Client: My target is a DUF2383 domain-containing protein from an unclassified Lacinutrix: MSNTITYQVGAEALQNALRASHDAESAYEQLLQKSNNDAIKNFIKERISMFNQFSEEISDLLMEIGVLPQEKGSVNGGLSRLWFDLKSSVLDYNINMLLEESKKIDKDHHYNYMQIIRSNSYSQEAYEVLMNHLSEIRTTKRPEVVSSHPVIKSVQVRA

My starting binder is an antibody Fv: VH: EVQLVESGGGLVQPGGSLRLSCAASGFPFIFSRIHWVRQAPGKGLEWVASIRPHSGSTSYADSVKGRFTISADTSKNTAYLQMNSLRAEDTAVYYCARFVRTFFPGAPRNSPYWGQGTLVTVSS VL: DIQMTQSPSSLSASVGDRVTITCRASQSIRNYLAWYQQKPGKAPKLLIYSASYLQSGVPSRFSGSRSGTDFTLTISSLQPEDFATYYCQQLYRQPITFGQGTKVEIK

Folding the sequences together gives this model.
Amino acid sequence: MSNTITYQVGAEALQNALRASHDAESAYEQLLQKSNNDAIKNFIKERISMFNQFSEEISDLLMEIGVLPQEKGSVNGGLSRLWFDLKSSVLDYNINMLLEESKKIDKDHHYNYMQIIRSNSYSQEAYEVLMNHLSEIRTTKRPEVVSSHPVIKSVQVRA
Amino acid sequence: EVQLVESGGGLVQPGGSLRLSCAASGFPFIFSRIHWVRQAPGKGLEWVASIRPHSGSTSYADSVKGRFTISADTSKNTAYLQMNSLRAEDTAVYYCARFVRTFFPGAPRNSPYWGQGTLVTVSS
Amino acid sequence: DIQMTQSPSSLSASVGDRVTITCRASQSIRNYLAWYQQKPGKAPKLLIYSASYLQSGVPSRFSGSRSGTDFTLTISSLQPEDFATYYCQQLYRQPITFGQGTKVEIK
């Protein structure tokens, strides 16, 4: 198998990961406009920054293999933004709605990344970058709505 | 041979404007990210701005946002820093640079490079 | 923004000494850290990239290491030409940030 063929396939995988990261960033930007809670706003801003960073890292990988990054999200994302701008009213989501939409955005991005990773059509460096992205999403915690907290207990085991 | 050559520095009064140039050669300019970093006399290094020439995507330090504009002309392999509303604290040597982000050993393409710098003095 | 806290701000050492300079990142930056040497009137020169990899042409007495968010530059046997100021740089996120610098003076 020539390096040219593998290289081209790897580029498509990276362009798809780039698009997924742009789409997640755009979705969180829309979610920010519906937020009126400072803690949730700060989390959403952090998510926007995080997905922007993912896009920058993937763009660097594409450029290293001599491929120009697609610097825009999907066509649907573009149309949704225009429609959103024309039709949007200022309605605040409650905190549960914000958290559920955030979970959906992260889940969609995770699904797209897993499809790309399963394709196994990329360099070891690209794989490590994509896996680091998945890890960062998982370990950067979403604020939780206060509910019944688990009782903190010492597990008292009598042998 | 990779080169980054800054030009356009000089003496300017507060409130004035100046445009710096960073002429690039020896590497694929359109595939790079170009940064401006400044260093005030006797002080440390401060990142100022970056651009990806292909997309025109830019980022700025808070200290210069709204006053400085980074741009690129891919036909000339040159990045620019337009500096408006200059202040005394903008006095510095301005470097254009390319950084290494990847950690993969033997990655061939992203050698770091710093120009020699151009001095900007903002004084009455 | 990611703050890079570099220490010490200055030190004096003799030729042959082992010198250690540290940077602490305010949050995880993975291995996206570089170490630079800068001599007066010159542009910074890359010594170490990706926390621990020696740049081509840099003497082997220079080394870098990472423990979590703590990063260390070591000069195993200081030479007269190592008089300079040293900076760490994080490359994880924009704004790109540098440590405040460490001036190394030869006694």

Where does it sit?

Consultant: On a largely helical, acidic surface. I number each chain sequentially, marking heavy and light residues H: and L:, and leaving target residues bare. H:R33, H:R52 and H:R101 form salt bridges to D60, the first two also to E56. L:R30 pairs with E57 and E136, while H:F31 lies against M63 and L68. All structures and outcomes here are computed, not measured.

Client: Is H:I30->V + H:R109->P a stronger binder, weaker, or unchanged?

Consultant: Weaker, by prediction, so the starting design remains the current lead. H:I30 in CDR-H1 touches L68, and H:R109 in CDR-H3 hydrogen-bonds to the E64 backbone. Valine is shorter and proline cannot donate that bond, but without a reliable pose, either could be responsible.

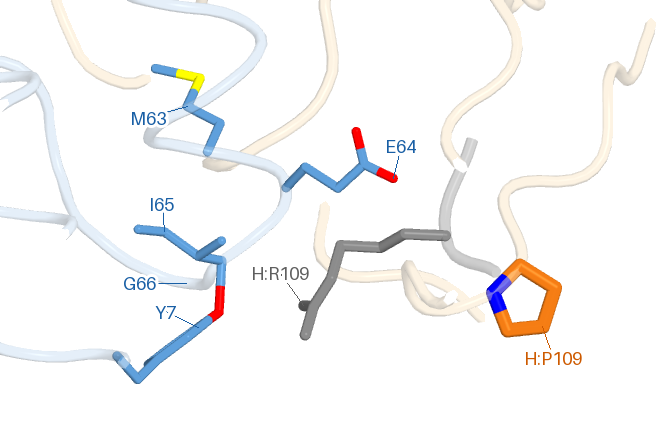
H:R109->P overlaid on the earlier pose near M63 and E64, with the old side chain gray, the new orange and target residues blue. In every panel, a dashed line is a polar contact in that particular model; the discussion ignores those that don't recur across predictions.

Client: What does H:A107->G + H:P112->F do to target engagement?

Consultant: Probably strengthens it, making this the current lead. Position H:107 goes from grazing E64 to grazing E128, and H:112 has no lasting contact either way. The pose shifts and H:R101 gains a salt bridge to E57, so these edits may work indirectly, by reshaping CDR-H3.

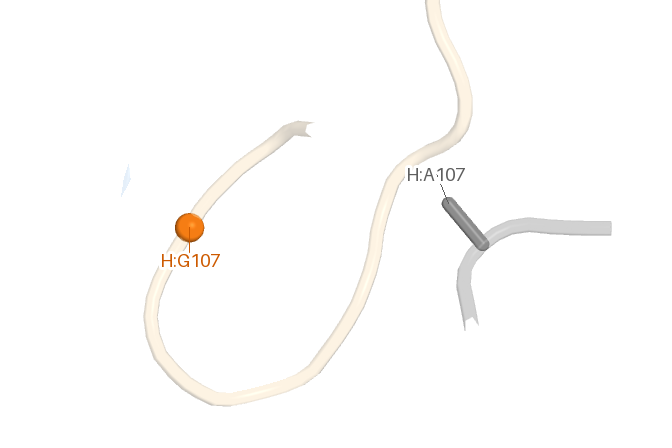
H:A107->G, with the old binder overlaid on the new pose and no target residue close enough to draw.

Client: How would affinity compare with H:F31->K + H:F103->Y?

Consultant: Far lower predicted affinity; both are dropped. Lysine keeps M63 but loses G66 and L68. In CDR-H3, tyrosine retains phenylalanine's contacts with D60, L61, E125 and V129, adding a hydrogen bond to the E57 backbone. Lost nonpolar contact or an awkwardly buried hydroxyl could explain the decline.

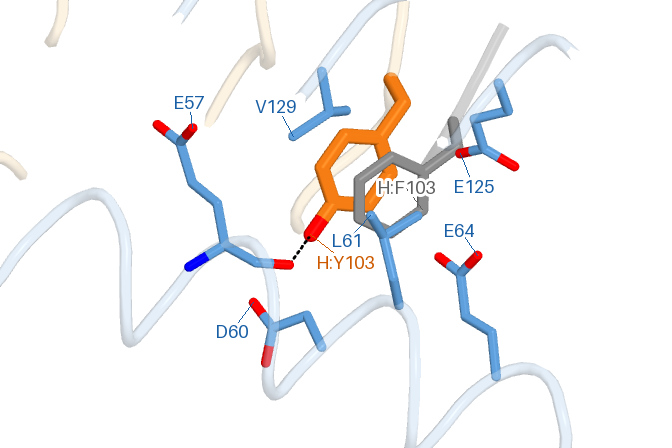
H:F103->Y among E57, D60, L61, E125 and V129.

Client: Does H:R33->A + H:F103->D favour binding?

Consultant: The prediction strongly disfavours it, with no dependable pose, so the current lead stays. Alanine cannot replace the CDR-H1 arginine's bridges to E56 and D60, and aspartate brings negative charge to where the ring meets D60 and E125. Both plausibly hurt.

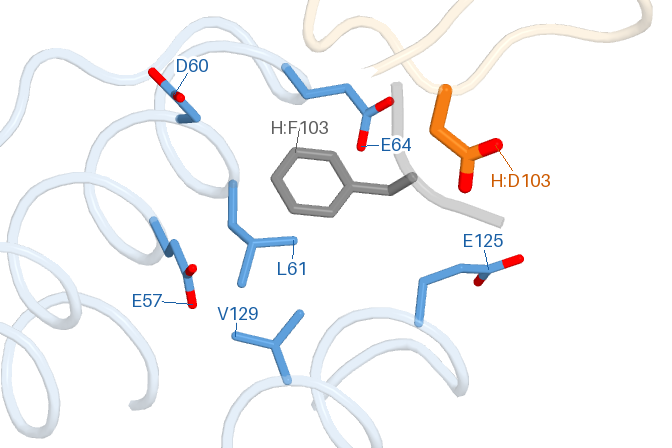
H:F103->D overlaid on the earlier pose near D60, L61, E125 and V129.

Client: Stronger, weaker or unchanged for H:R52->D + H:R101->G?

Consultant: Predicted much weaker, and discarded. H:R52 in CDR-H2 bridges E56 and D60, while H:R101 bridges E57 and D60. Reversing one charge and deleting the other presumably undoes the attraction to this acidic stretch; no convincing pose emerges.

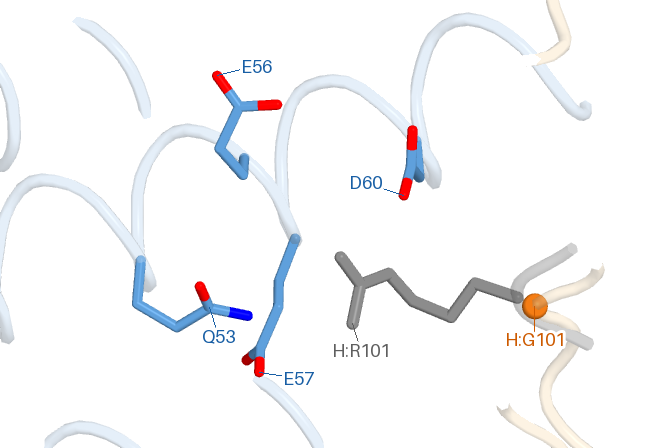
H:R101->G overlaid on the earlier pose beside E56, E57 and D60.

Client: What follows for engagement from H:P105->H + L:R30->S?

Consultant: Probably weaker engagement, so neither is kept. The CDR-H3 proline rests against E125, whereas histidine only brushes E128. Serine in CDR-L1 gives up the bridges to E57 and E136, a plausible cost, though the edits cannot be separated.

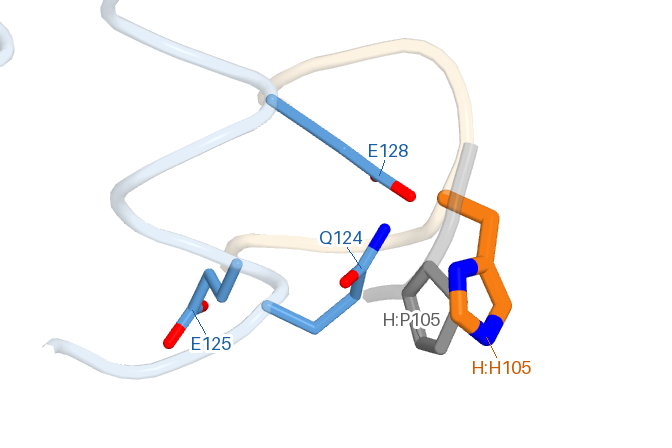
H:P105->H near Q124, E125 and E128.

Client: Imagine the current lead with H:R101->N + H:F103->N. How does affinity compare?

Consultant: It is computed to be far lower, and the design, which finds no reliable pose, is set aside. Asparagine offers neither arginine's charge for E57 and D60 nor phenylalanine's broad surface for L61 and V129.

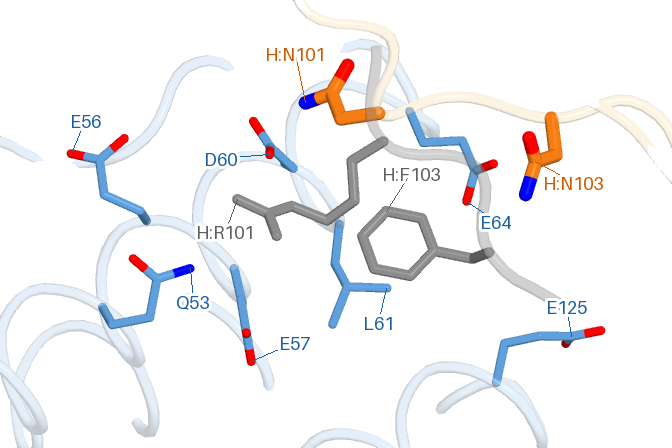
H:R101->N + H:F103->N overlaid on the earlier pose near E57, D60 and L61.

Client: Is H:G56->S + L:R93->Y favourable or unfavourable?

Consultant: Favourable in the prediction, and it becomes the current lead. H:56 in CDR-H2 makes no steady contact before or after. In CDR-L3, tyrosine surrenders arginine's bridges to E46 and E136 and lies against S49 and N52, while L:Q27 gains a hydrogen bond to S49. A ring may suit this uncharged patch, though the serine could contribute.

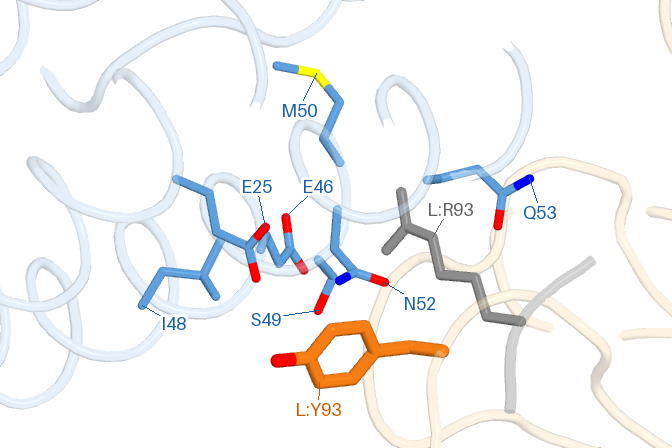
L:R93->Y near E46, S49, N52 and Q53.

Client: Where does H:R101->S fall: stronger, weaker or the same?

Consultant: A much weaker predicted binder, so arginine stays. This edit alone leaves no trustworthy pose. Serine is short and neutral, like the glycine and asparagine tried earlier, suggesting that E57 and D60 need a long, positive partner.

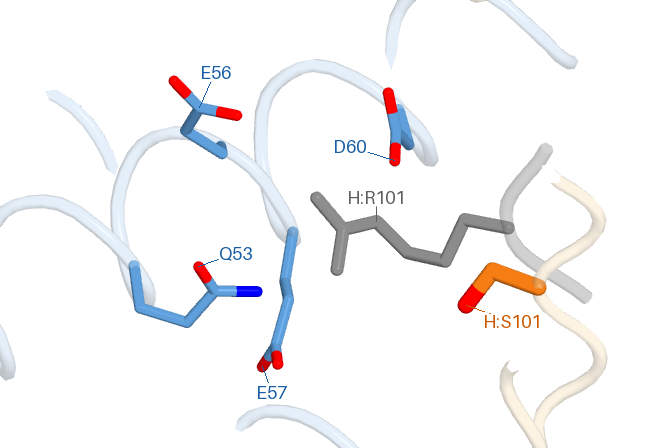
H:R101->S beside Q53, E56, E57 and D60.

Client: What would H:F31->M mean for engagement?

Consultant: Probably stronger engagement, and this design is now the current lead. Methionine keeps M63 and L68 and adds G66, while H:H54 regains contact with P69. A flexible nonpolar chain may fit here better than a rigid ring or charged lysine.

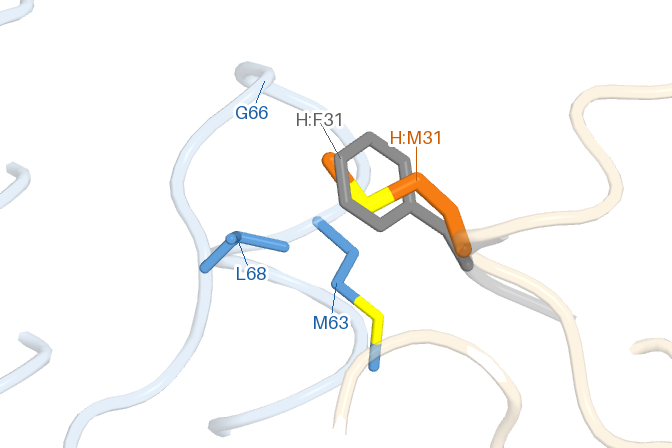
H:F31->M against M63, G66 and L68.

Client: And affinity with H:R52->Y + L:Y92->L?

Consultant: Far lower in the model, so neither carries forward. The edits remove the arginine bridging E56 and the CDR-L3 ring lying against S49 and Q53. With no credible pose, this design cannot tell us which loss matters.

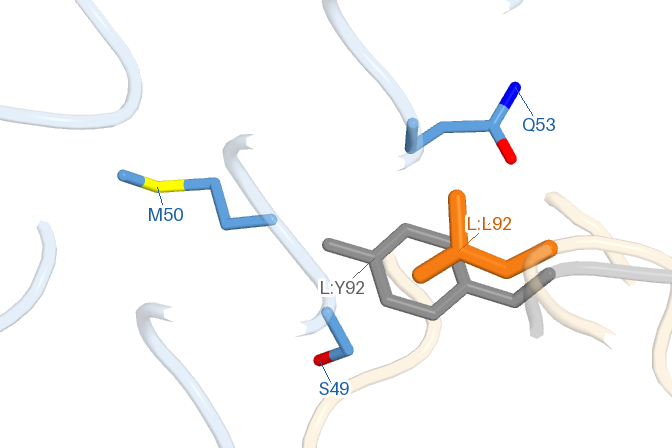
L:Y92->L overlaid on the earlier pose near S49, M50 and Q53.

Client: Does L:Q27->Y + L:Y32->R help binding or hinder it?

Consultant: It is predicted to hinder it; the current lead holds. In CDR-L1, L:27 trades E46 and its hydrogen bond to S49 for contact with N42. L:32 exchanges Q53 contact and a hydrogen bond to E57 for salt bridges to E57 and E136. H:M31 also loses G66 and L68, so added charge pairs apparently don't cover the losses.

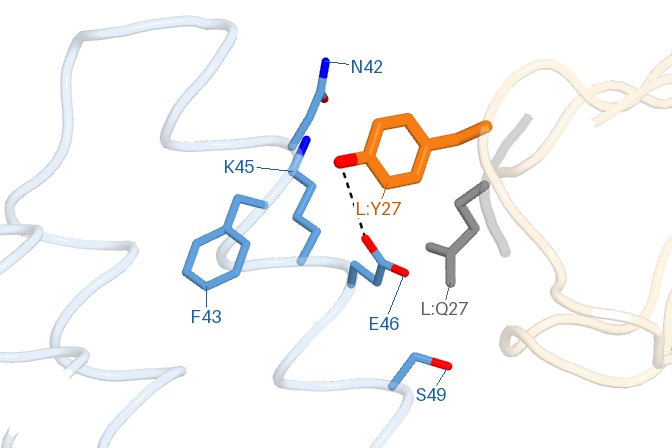
L:Q27->Y near N42, E46 and S49.

Client: How do you classify L:Y32->F: stronger, weaker or unchanged?

Consultant: Stronger, as modelled, and it takes over as the current lead. The ring still meets Q53, but removing the hydroxyl ends its hydrogen bond to E57. H:R101 also loses its bridge to E57, and H:M31 its contact with L68. The contacts don't explain this gain.

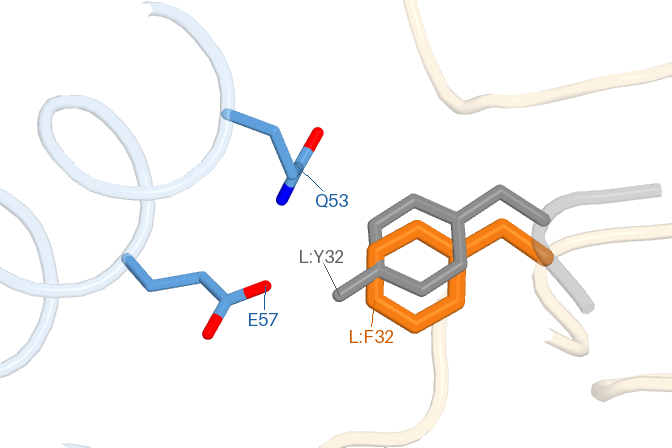
L:Y32->F beside Q53 and E57.

Client: What happens to engagement with H:R52->Y alone?

Consultant: Probably much weaker engagement, so it is rejected. Tyrosine cannot reproduce the salt bridges to E56 and D60, and no dependable pose remains. Together with the aspartate design, this suggests positive charge matters here. It could also account for the earlier pairing with L:Y92->L, leaving that leucine unjudged.

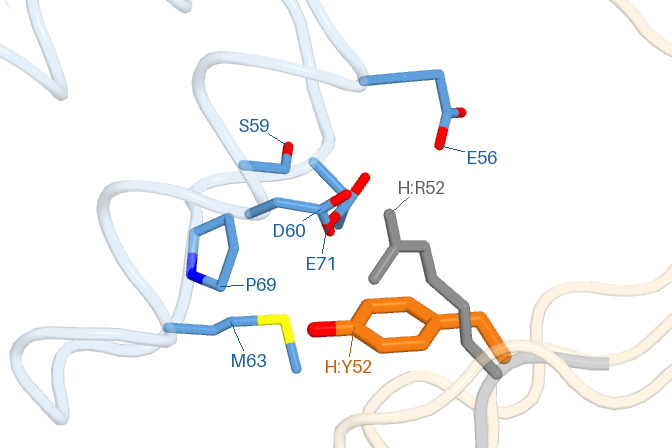
H:R52->Y overlaid on the earlier pose near E56, D60 and M63.

Client: How would H:P105->I + H:P108->W compare in affinity?

Consultant: Expected affinity is far lower, and both prolines stay. Isoleucine goes beyond proline's light touch on E128 to reach Q124 and E125. Tryptophan extends from E57 to D60, L61 and V129. But the pose shifts and H:F103 loses D60 and L61, so the added bulk may displace a better-fitting residue.

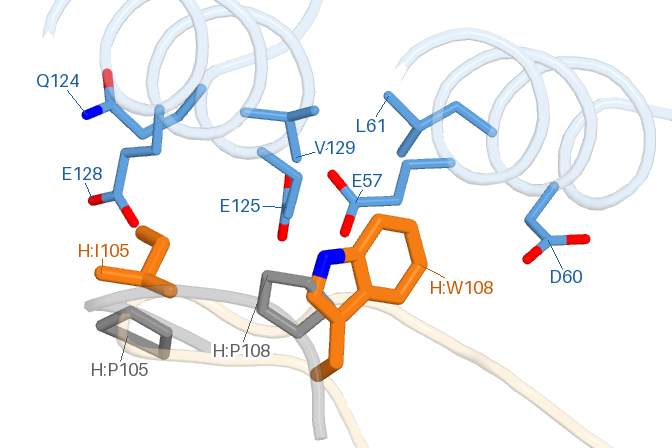
H:P105->I + H:P108->W near E57, D60, L61, E125 and V129.

Client: Does H:R101->E + L:Y93->D favour binding or disfavour it?

Consultant: It strongly disfavours predicted binding, and the current lead stands. Glutamate replaces the arginine bridging D60, and aspartate replaces the ring against S49 and N52. No reliable pose appears, plausibly because the acidic surface repels the added negative charge.

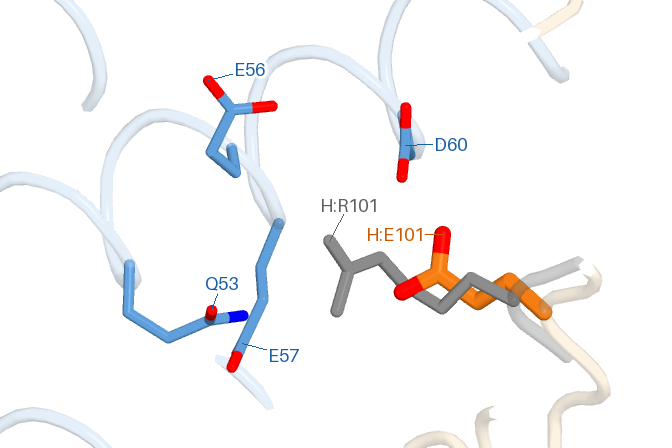
H:R101->E overlaid on the earlier pose beside E56, E57 and D60.

Client: Which design is best overall?

Consultant: The one combining H:F31->M + H:G56->S + H:A107->G + H:P112->F + L:Y32->F + L:R93->Y. It is predicted to bind far better than the start, with a confidently modelled interface: VH: EVQLVESGGGLVQPGGSLRLSCAASGFPFIMSRIHWVRQAPGKGLEWVASIRPHSSSTSYADSVKGRFTISADTSKNTAYLQMNSLRAEDTAVYYCARFVRTFFPGGPRNSFYWGQGTLVTVSS VL: DIQMTQSPSSLSASVGDRVTITCRASQSIRNFLAWYQQKPGKAPKLLIYSASYLQSGVPSRFSGSRSGTDFTLTISSLQPEDFATYYCQQLYYQPITFGQGTKVEIK

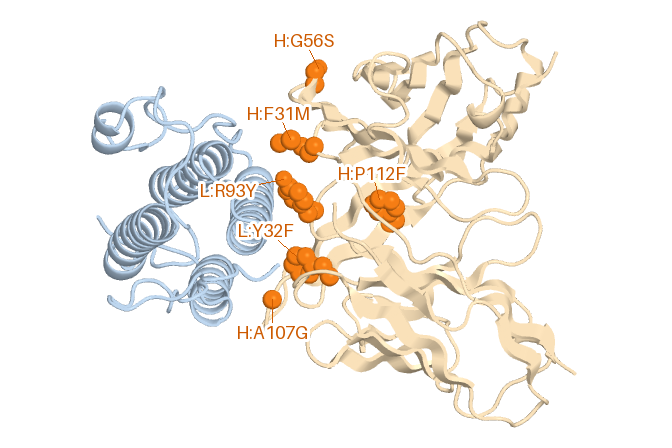
The whole final complex, with the target pale blue, the binder pale orange and side chains changed from the start as orange spheres.

Client: So what does this target want?

Consultant: The predictions favour long, positive side chains facing E56, E57 and D60. Arginines H:R52 and H:R101 have the clearest support, while H:R33 and L:R30 were only changed alongside other residues. Around that core, they favour phenylalanine at H:103 against L61 and V129, flexible methionine at H:31 against M63, and aromatic rings at L:32, L:92 and L:93 along S49, N52 and Q53.

They argue against neutralising or reversing the central arginines, making H:103 polar, or crowding it with bulkier neighbours, although the last two rest on paired edits. Extra salt bridges or hydrogen bonds at the margins do not by themselves promise stronger predicted binding.